Mutating a nanobody against a MOSC domain-containing protein

The target is a MOSC domain-containing protein from Prosthecobacter, possibly just one domain of it.

Target sequence: MPVLEAIYIAPARGQPMQRVERVVAMAGQGLVGDRYAAGLGYYSGRYDCEVTLIEAEVLESVAGEDHLPVLEGQHRRNLVTRGLDLRSLQGQRLKIGEVLLEYHRPRPPCDYLQRITQPGMTKALGRGAGIGMRVICGGLLREGMVINVEETASFTRWLP

Starting nanobody, numbered sequentially along the chain: QVQLAETGGGLVQPGGARTLSCAASESISNFDIMGWYRQAPGKPRELVAEITDGGSTYYGDSLKGRFTISRDNAANTVNLQMNNLAPEDTALYYCNAARYTPGRAPEYWGQGTQVTVSS

Modelled complex:
């Protein structure tokens, strides 16, 4: 069963991520208390990085094989998932309790991430650096919640 | 300084019902999340129920639909309706609230109110 293993938020660009047991997701905005919801994130504004996700399996590989400190939020993603292939979610949604997230785009590692962490972080994360999603329906997120993958087929029937 | 006060505890017979109320020293709309936890003697504290300012709810696994959390904006309380109470529901019930600031989620706790279910 895919699960939400950890939740991280940060006050602003360049500030450390803080792990929280629970958080409120806001439709069209992101997570309450996070840098993206307040418009203070690196990609804030019209680029719409509402929520970012990364796989726990990727973090464990980077920590164990590349010896980089990534297990305490250094990856700078909001939601850490387990048992879910994030790269396969294009065109799909995640339901977590009452929260509905929709795949937005891949989040490849970038120079900014390496500048605020360690040399080699960008290369080590590679294609596993995670994805961005939009909040379609808000609500409560809590560590340990089950993640359900849903297709957006019915959503696309209503677009002009 | 945020203060939370629980009321409604007491002795109740098995199968009975009880409503707990949590009053806050400021508007309950100022908190992103409010909820109830409980702790029985010798056991870890566990989540009972929580509700967001927007009305989203989440219930602990052991409750099986017997408990309902709600907001009462007129009374400025968050209430826990408990039905079909059993001896295993005997615990100290705590009100909890969280107000998010950038990068943080500070929490506030009440002192607790005792609910005792006995024949």
């Amino acid at each position: 069963m895919p699960v939400l293993e950890a939740i991280y938020i940060a006050p602003a660009r360049g500030q450390p991520m803080q792990r929280v047991e629970r958080v409120v997701a806001m439709a069209g905005q992101g997570l309450v208390g996070d840098r993206y919801a307040a418009g203070l994130g690196y990609y804030s504004g019209r680029y719409d990085c509402e929520v970012t996700l990364i796989e726990a399996e990727v973090l464990e590989s980077v920590a164990g094989e590349d010896h980089l400190p990534v297990l305490e939020g250094q990856h700078r993603r909001n939601l850490v998932t387990r048992g879910l292939d994030l790269r396969s979610l294009q065109g799909q949604r995640l339901k977590i309790g009452e929260v509905l997230l929709e795949y937005h785009r891949p989040r490849p590692p970038c120079d900014y991430l390496q500048r605020i962490t360690q040399p080699g972080m960008t290369k080590a994360l590679g294609r596993g650096a995670g994805i961005g999603m939009r909040v379609i329906c808000g609500g409560l997120l809590r560590e340990g919640m089950v993640i359900n993958v849903e297709e957006t087929a019915s959503f696309t029937r209503w677009l002009p | 300084q945020v203060q939370l006060a629980e009321t409604g505890g007491g002795l109740v017979q098995p199968g009975g019902a009880r409503t707990l109320s949590c009053a806050a020293s400021e508007s309950i709309s100022n908190f992103d999340i409010m909820g109830w936890y409980r702790q029985a003697p010798g056991k870890p504290r566990e989540l009972v129920a929580e509700i967001t300012d927007g009305g989203s709810t989440y219930y602990g696994d052991s409750l099986k639909g017997r408990f309902t959390i709600s907001r009462d904006n007129a009374a400025n309380t968050v209430n826990l309706q408990m039905n079909n109470l059993a001896p295993e529901d005997t615990a100290l019930y705590y009100c909890n609230a969280a107000r998010y600031t950038p990068g943080r989620a500070p929490e506030y706790w009440g002192q607790g109110t005792q609910v005792t279910v006995s024949s």

All structures and binding effects here are computed by a model rather than measured.

In the starting binder, Tyr58 of CDR2 rests against the target's Leu140, Arg142 and Met145, while Ala105 of CDR3 only grazes target Val20. Does the binder attach better after Tyr58→Val/Ala105→Val?

Prediction: Yes, it attaches better, and both mutations enter the running best. Val58 keeps target Leu140 and Met145, and binder Glu50 moves against target Arg142. Val105 reaches target Val20, a nonpolar pairing that may help, although CDR3 loses a few contacts elsewhere.

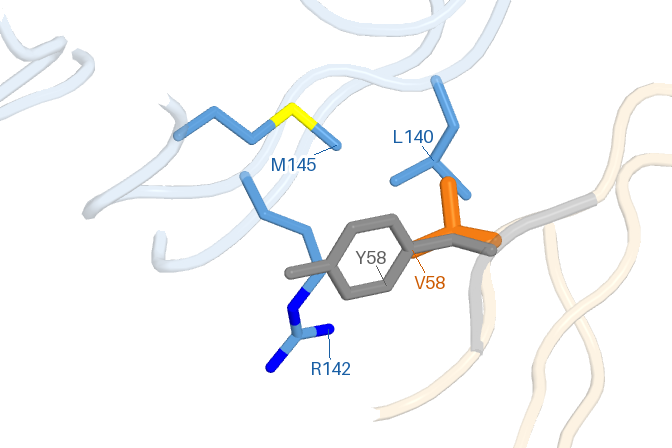
Tyr58→Val beside target Leu140, Arg142 and Met145, with the old side chain gray, the new one orange and target residues blue. Only one of the repeated predictions is pictured each time, with dashes for its possible hydrogen bonds; the discussion ignores those that don't recur across predictions.

In CDR3, Tyr100 touches the target's Ile9, Val23 and Val32 and hydrogen-bonds to its Arg22 backbone. Gly103 makes a backbone hydrogen bond to target Gln18. Does Tyr100→Asn/Gly103→Tyr weaken or strengthen binding?

Prediction: It weakens binding, and the model cannot place the binder reliably. Small, polar asparagine probably covers the nonpolar patch poorly, and a ring at 103 may crowd the loop.

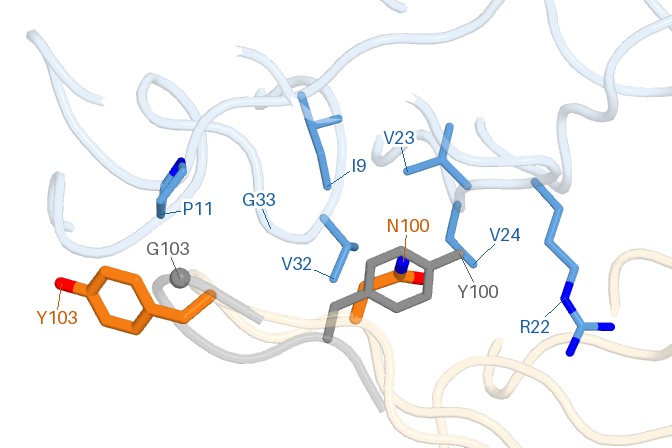
Tyr100→Asn/Gly103→Tyr with target Ile9, Pro11, Arg22, Val23, Val24, Val32 and Gly33.

Ile33 in CDR1 lies against the target's Arg22, Val24 and Leu140, and Tyr100 still covers its patch. Does Ile33→Gln/Tyr100→Trp favour binding or disfavour it?

Prediction: It strongly disfavours binding, leaving the pose uncertain. Glutamine brings a polar amide to a largely greasy spot, and tryptophan may be too big. Either could be responsible.

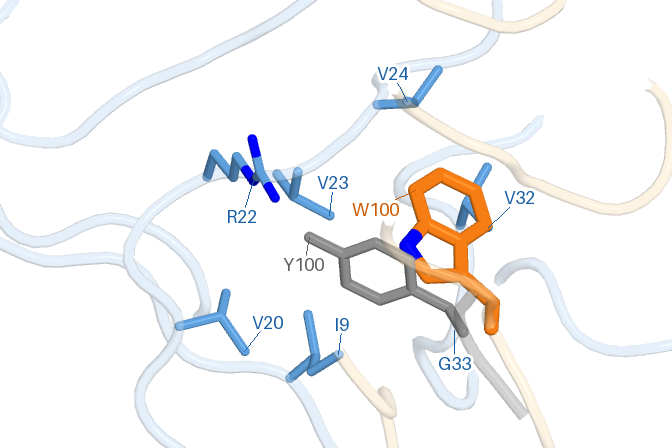
Tyr100→Trp, overlaid on the earlier design's pose, with target residues including Ile9, Val23 and Val32.

Target Arg22, one of Ile33's partners, also forms a salt bridge with Glu107 of CDR3, which sits near the like charge of target Glu21. What does Ile33→Tyr/Glu107→Tyr do to target engagement?

Prediction: Probably much weaker engagement, with no dependable pose. Tyrosine at 107 cannot form the salt bridge, and a ring at 33 may not fit where isoleucine does.

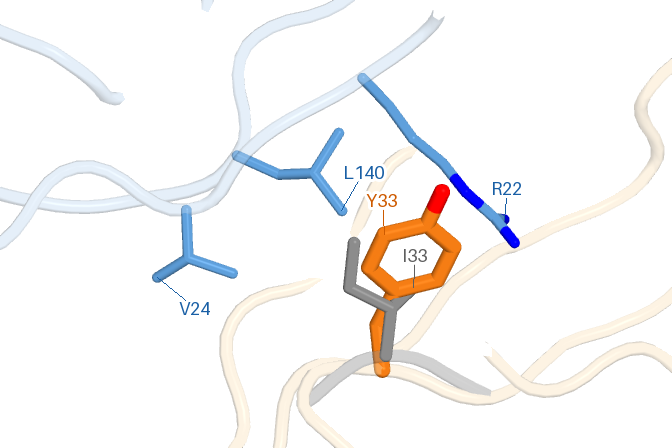
Ile33→Tyr, overlaid on the earlier design's pose, with target Arg22, Val24 and Leu140.

Asp32 in CDR1 just brushes the target's Val24 and Val32, the latter also touched by Tyr100. Is Asp32→Glu/Tyr100→Phe an upgrade?

Prediction: Yes, an upgrade, and this becomes the running best. The longer Glu32 leans on target Val32. Phe100 gives up the hydrogen bond and target Ile9 but touches target Val23, Val24 and Val32. Binder Pro102 and Gly103 regain their contacts with target Pro11 and Gly33. Better nonpolar packing is plausible, though the two mutations cannot be separated.

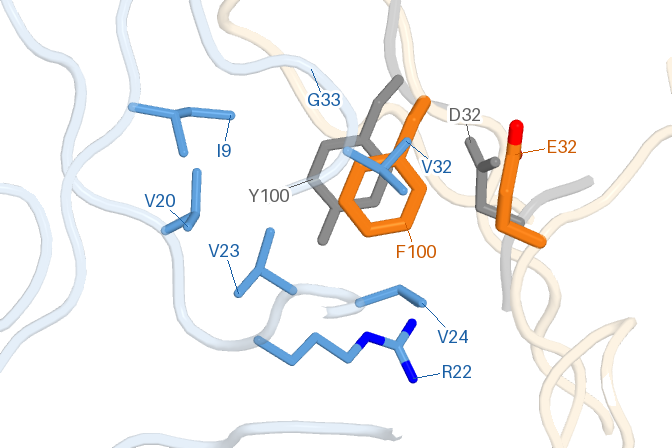
Tyr100→Phe/Asp32→Glu with target residues including Val23, Val24 and Val32.

Phe100 now sits on three target valines, and Glu107 pairs with target Arg22. Does the Phe100→Tyr/Glu107→Asp variant gain or lose affinity?

Prediction: It loses affinity. Asp107 keeps the salt bridge, but Tyr100 misses target Val24 and makes no hydrogen bond in return. Binder Glu50 also shifts its packing from target Arg142 to Arg22. An unpaired hydroxyl may be part of the cost.

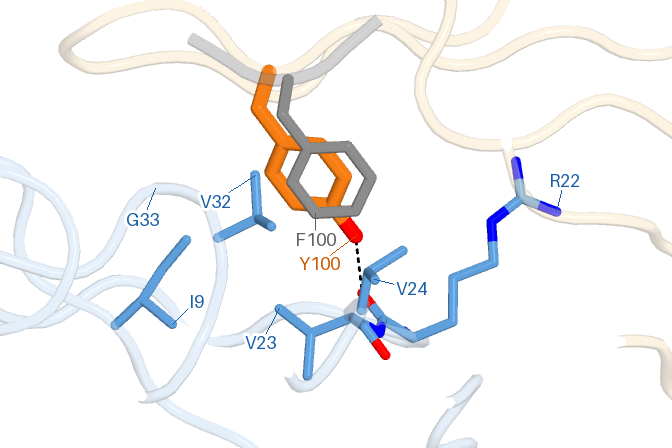
Phe100→Tyr with target residues including Arg22, Val23, Val24 and Val32.

Val58 touches the target's Leu140 and Met145, while Phe100 remains on the valines. Does the binder attach better after Val58→Tyr/Phe100→Tyr, which restores both original tyrosines?

Prediction: No, it attaches less well. Tyr58 reaches target Arg142, and Tyr100 bonds to the target's Arg22 backbone. However, binder Gly103 loses its bond to target Gly33 and binder Val105 leaves target Val20, so a loosened CDR3 may outweigh the gains.

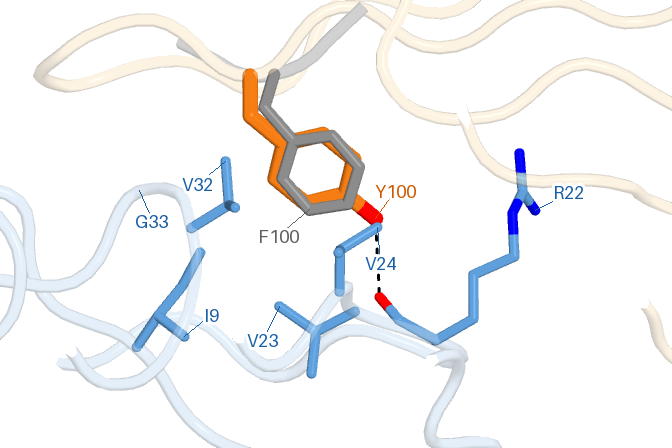
Phe100→Tyr with target residues including Arg22, Val23, Val32 and Gly33.

Ser56 in CDR2 hydrogen-bonds to the target's Glu98 and lies against its Gly139. Does Ser56→Ala/Phe100→Tyr, which also changes the ring on the valines, weaken or strengthen binding?

Prediction: It weakens binding greatly. Ala56 still touches target Gly139 but has no hydroxyl for Glu98, and Tyr100 again trades target Val24 for the backbone bond. The drop exceeds those of the previous two Phe100→Tyr variants, suggesting that the serine's hydrogen bond matters.

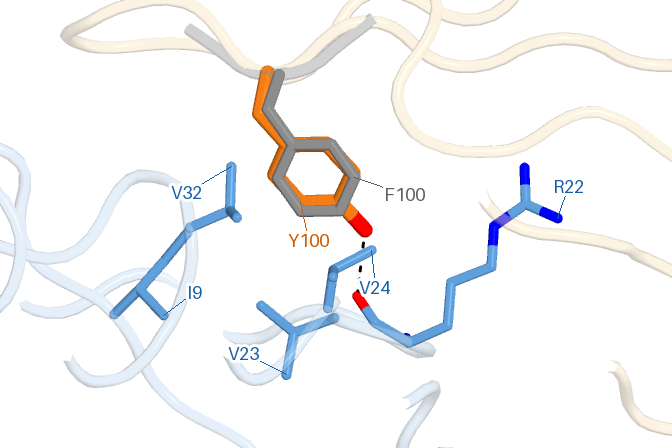
Phe100→Tyr with target Ile9, Arg22, Val23, Val24 and Val32.

Arg104 in CDR3 makes only glancing contact with target Ile9, close to Phe100's valine patch. Does Phe100→Tyr/Arg104→Lys favour binding or disfavour it?

Prediction: It disfavours binding. Lys104 merely skims target Gln18, while Tyr100 reaches target Ile9 and the Arg22 backbone. Binder Pro102 and Gly103 lose their hold on target Pro11 and Gly33, which may explain the decline.

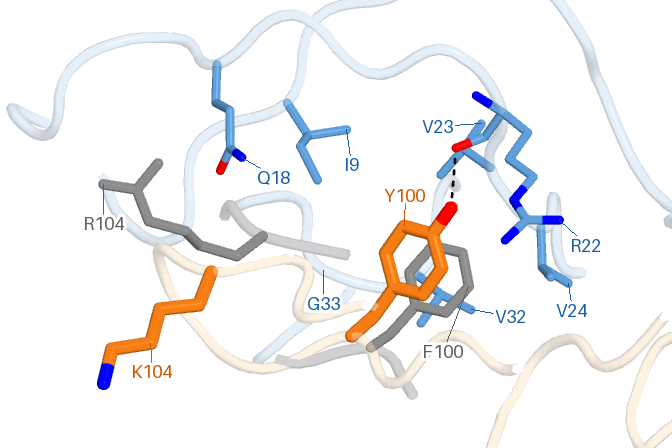
Phe100→Tyr/Arg104→Lys with target residues including Ile9, Gln18, Arg22 and Gly33.

Ile33 still meets the target's Arg22, Val24 and Leu140, while Thr57 in CDR2 hardly reaches target Glu98. What does Ile33→Leu/Thr57→Gly do to engagement?

Prediction: Probably much weaker engagement, and the model settles on no clear pose. Leucine is as greasy as isoleucine but branches differently, so shape may matter here. Alternatively, glycine may make CDR2 too flexible.

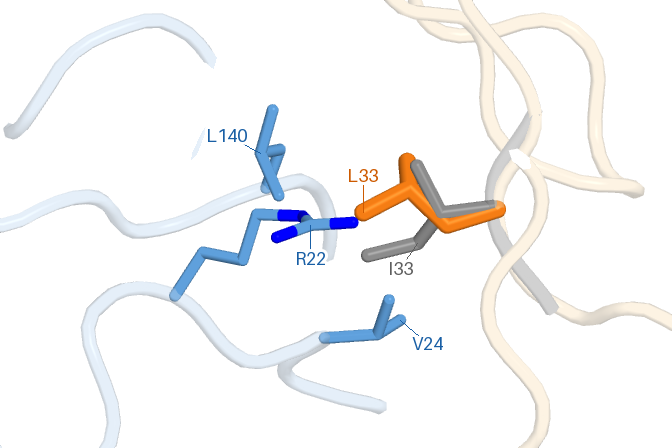
Ile33→Leu with target Arg22, Val24 and Leu140.

With Ile33 in that same site and Ser56 bonded to target Glu98, is Ile33→Gln/Ser56→Leu an upgrade?

Prediction: No, a large downgrade, without a trustworthy pose. The likely problem is mismatched chemistry at both sites: a polar group faces nonpolar side chains, and a bulky nonpolar one faces a carboxylate.

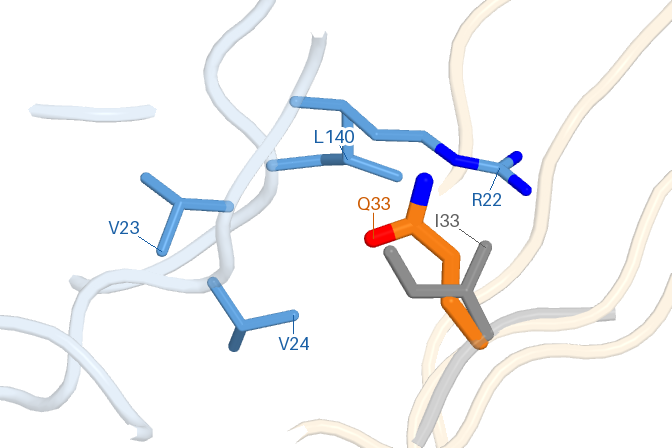
Ile33→Gln, overlaid on the earlier design's pose, with target Arg22, Val23, Val24 and Leu140.

Thr57 sits at the fringe of target Glu98, and its neighbour Val58 touches target Leu140 and Met145. Does the Thr57→Val/Val58→Gln variant gain or lose affinity?

Prediction: It loses affinity. Val57 makes a backbone hydrogen bond to target Glu98 and Gln58 keeps both contacts, though binder Glu50 no longer packs against target Arg142. Glutamine may simply be too polar a cover for leucine and methionine.

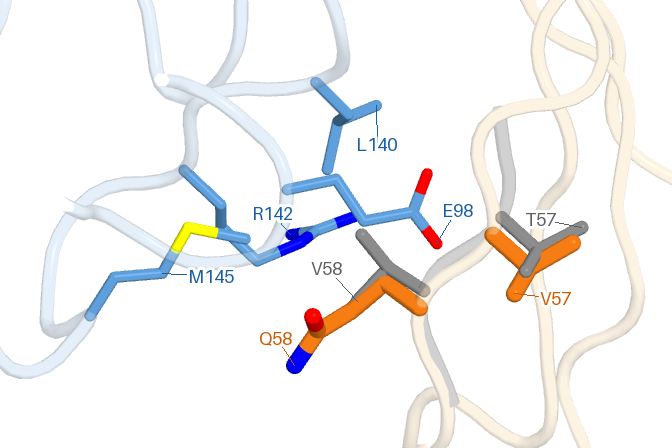
Val58→Gln/Thr57→Val with target Glu98, Leu140, Arg142 and Met145.

Pro106 in CDR3 has no lasting contact with the target, whereas Phe100 touches its three valines. Does the binder attach better after Phe100→Tyr/Pro106→Thr?

Prediction: Yes, it attaches better, and both mutations join the running best. Tyr100 bonds to the target's Arg22 backbone, and binder Thr52 picks up target Val24, although binder Ile33 and Tyr37 lose touch with Arg22. Thr106 makes no steady contact either, so the contacts do not explain the gain. Since Phe100→Tyr fared worse with its other partners, removing the rigid proline may let the loop settle better.

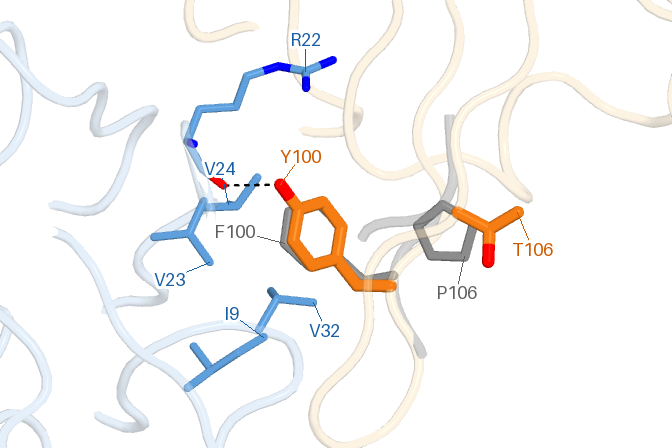
Phe100→Tyr/Pro106→Thr with target Ile9, Arg22, Val23, Val24 and Val32.

Ile33 now touches the target's Val24 and Leu140, and Gly103 bonds backbone to backbone with target Gly33. Does Ile33→Tyr/Gly103→Thr weaken or strengthen binding?

Prediction: It weakens binding sharply, and the binder's placement becomes unreliable. Both mutations add bulk, and threonine may also resist a backbone shape that glycine adopts easily.

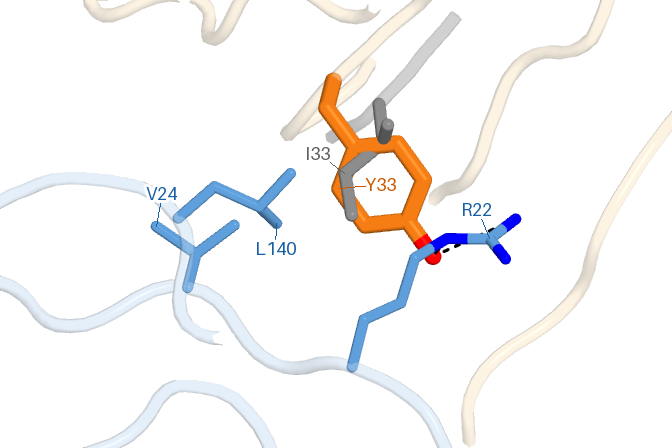
Ile33→Tyr with target Arg22, Val24 and Leu140.

Glu50 in CDR2 forms salt bridges with the target's Arg22 and Arg142 and touches its Leu140. Glu107 also pairs with target Arg22. Does Glu50→Thr/Glu107→Gln favour binding or disfavour it?

Prediction: It heavily disfavours binding, and no convincing pose emerges. With both negative charges gone, the two target arginines presumably lack the partners they need.

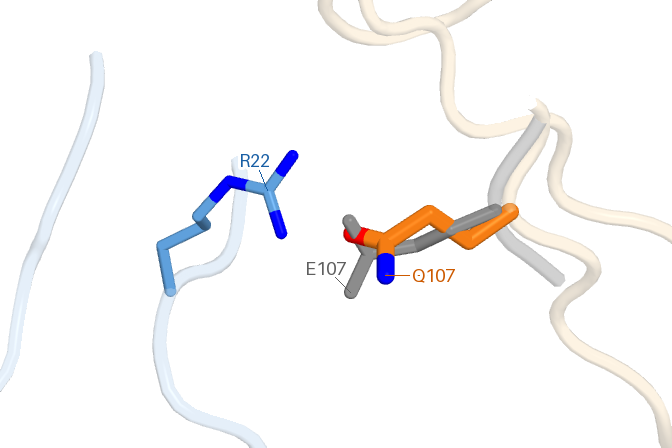
Glu107→Gln, overlaid on the earlier design's pose, with target Arg22.

Asn96 in CDR3 hydrogen-bonds to target Arg22, and Gly103 still holds target Gly33. What does Asn96→Trp/Gly103→Leu do to engagement?

Prediction: Probably much weaker engagement. Trp96 lies against target Arg22 without the hydrogen bond, Leu103 only skims target Gln18, and binder Pro102 leaves target Pro11. Binder Ile33 and Tyr37 regain Arg22, but that apparently cannot offset the lost bonds.

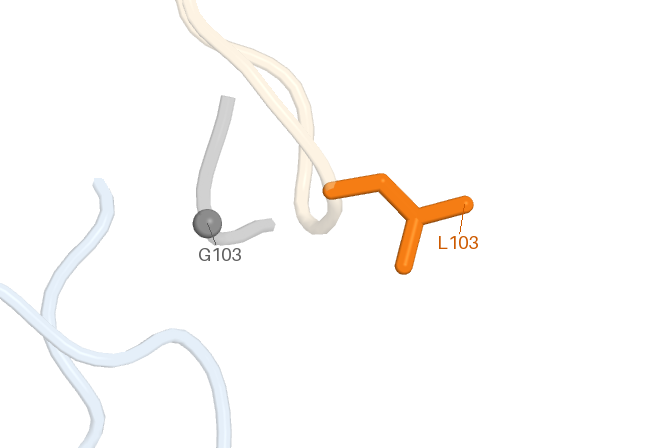
Gly103→Leu, with the old binder overlaid on the new pose and no target residue close enough to draw.

Val58 covers the target's Leu140 and Met145, while Glu107 lies near both target Arg22 and Glu21. Is Val58→Tyr/Glu107→Asp an upgrade?

Prediction: Yes, an upgrade, and it becomes the running best. Tyr58 adds contact with target Arg142. The shorter Asp107 keeps the salt bridge and is no longer close to target Glu21, which may ease repulsion. Each mutation appeared earlier in a losing variant with Phe100→Tyr, so their value seems to depend on context, perhaps on Thr106.

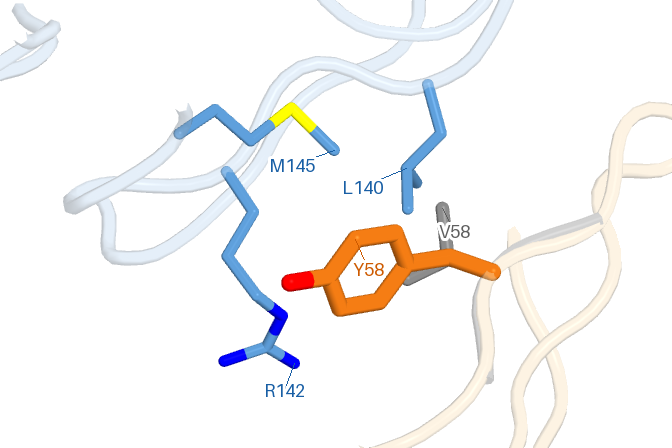
Val58→Tyr with target Leu140, Arg142 and Met145.

Tyr58 again spans the target's Leu140, Arg142 and Met145, and Gly103 keeps its bond to target Gly33. Does the Tyr58→Asp/Gly103→Ser variant gain or lose affinity?

Prediction: It loses a great deal of affinity, even though Asp58 forms a salt bridge with target Arg142. Ser103 loses the backbone bond, and binder Pro102 and Val105 leave target Pro11 and Val20. A displaced loop, a charge beside nonpolar residues, or both could be the cause.

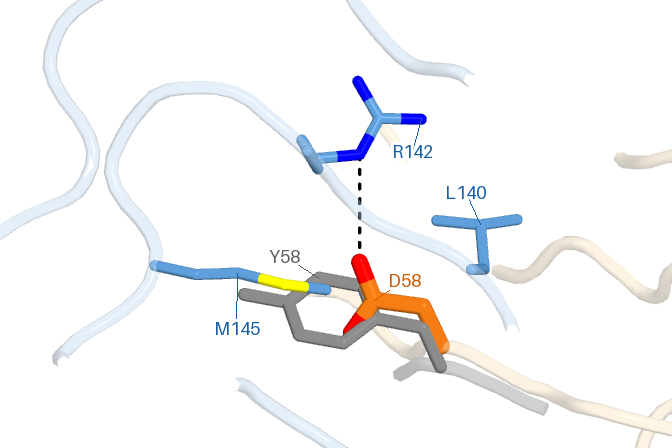
Tyr58→Asp with target Leu140, Arg142 and Met145.

The best design overall is the Val58→Tyr/Glu107→Asp variant. With both tyrosines restored, it differs from the start by Asp32→Glu/Ala105→Val/Pro106→Thr/Glu107→Asp. It is predicted to bind far better than the starting nanobody, with a confidently modelled interface.

Final sequence: QVQLAETGGGLVQPGGARTLSCAASESISNFEIMGWYRQAPGKPRELVAEITDGGSTYYGDSLKGRFTISRDNAANTVNLQMNNLAPEDTALYYCNAARYTPGRVTDYWGQGTQVTVSS

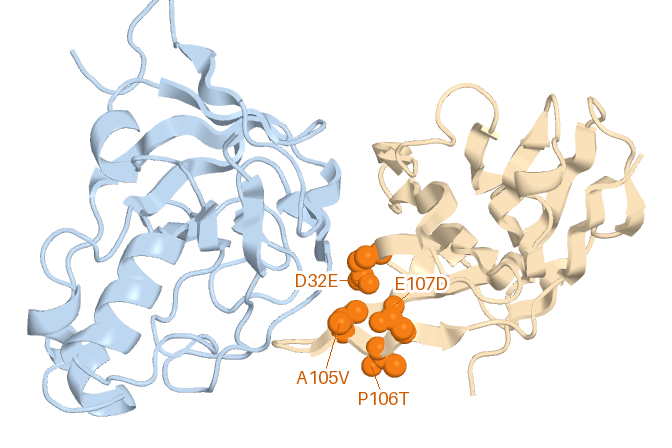
The final complex, with the target pale blue, the binder pale orange and side chains that differ from the start as orange spheres.

The predictions favour a binder that meets the target's strand arginines, Arg22 and Arg142, with acids and hydrogen bonds. Binder Glu50 bridges both, an acid at 107 and Asn96 hold Arg22, and framework Tyr37 and Leu47 flank Arg142. A small hydroxyl at binder position 56 suits target Glu98.

The nonpolar patches favour close-fitting side chains: isoleucine at binder position 33 against target Val24 and Leu140, tyrosine or valine at 58 over target Leu140 and Met145, and tyrosine or phenylalanine at 100 on target Val23 and Val32. Binder Glu32, Pro102 and Val105 add contacts around the edge, while Gly103 supplies a backbone bond and Thr106 may help the loop indirectly.

The predictions argue against neutralizing the acids at 50 and 107, putting glutamine or aspartate at 58, or replacing Ile33, Ser56 or Gly103. Every variant that did so fares worse, although each carries two mutations, so the blame on any single position remains an inference.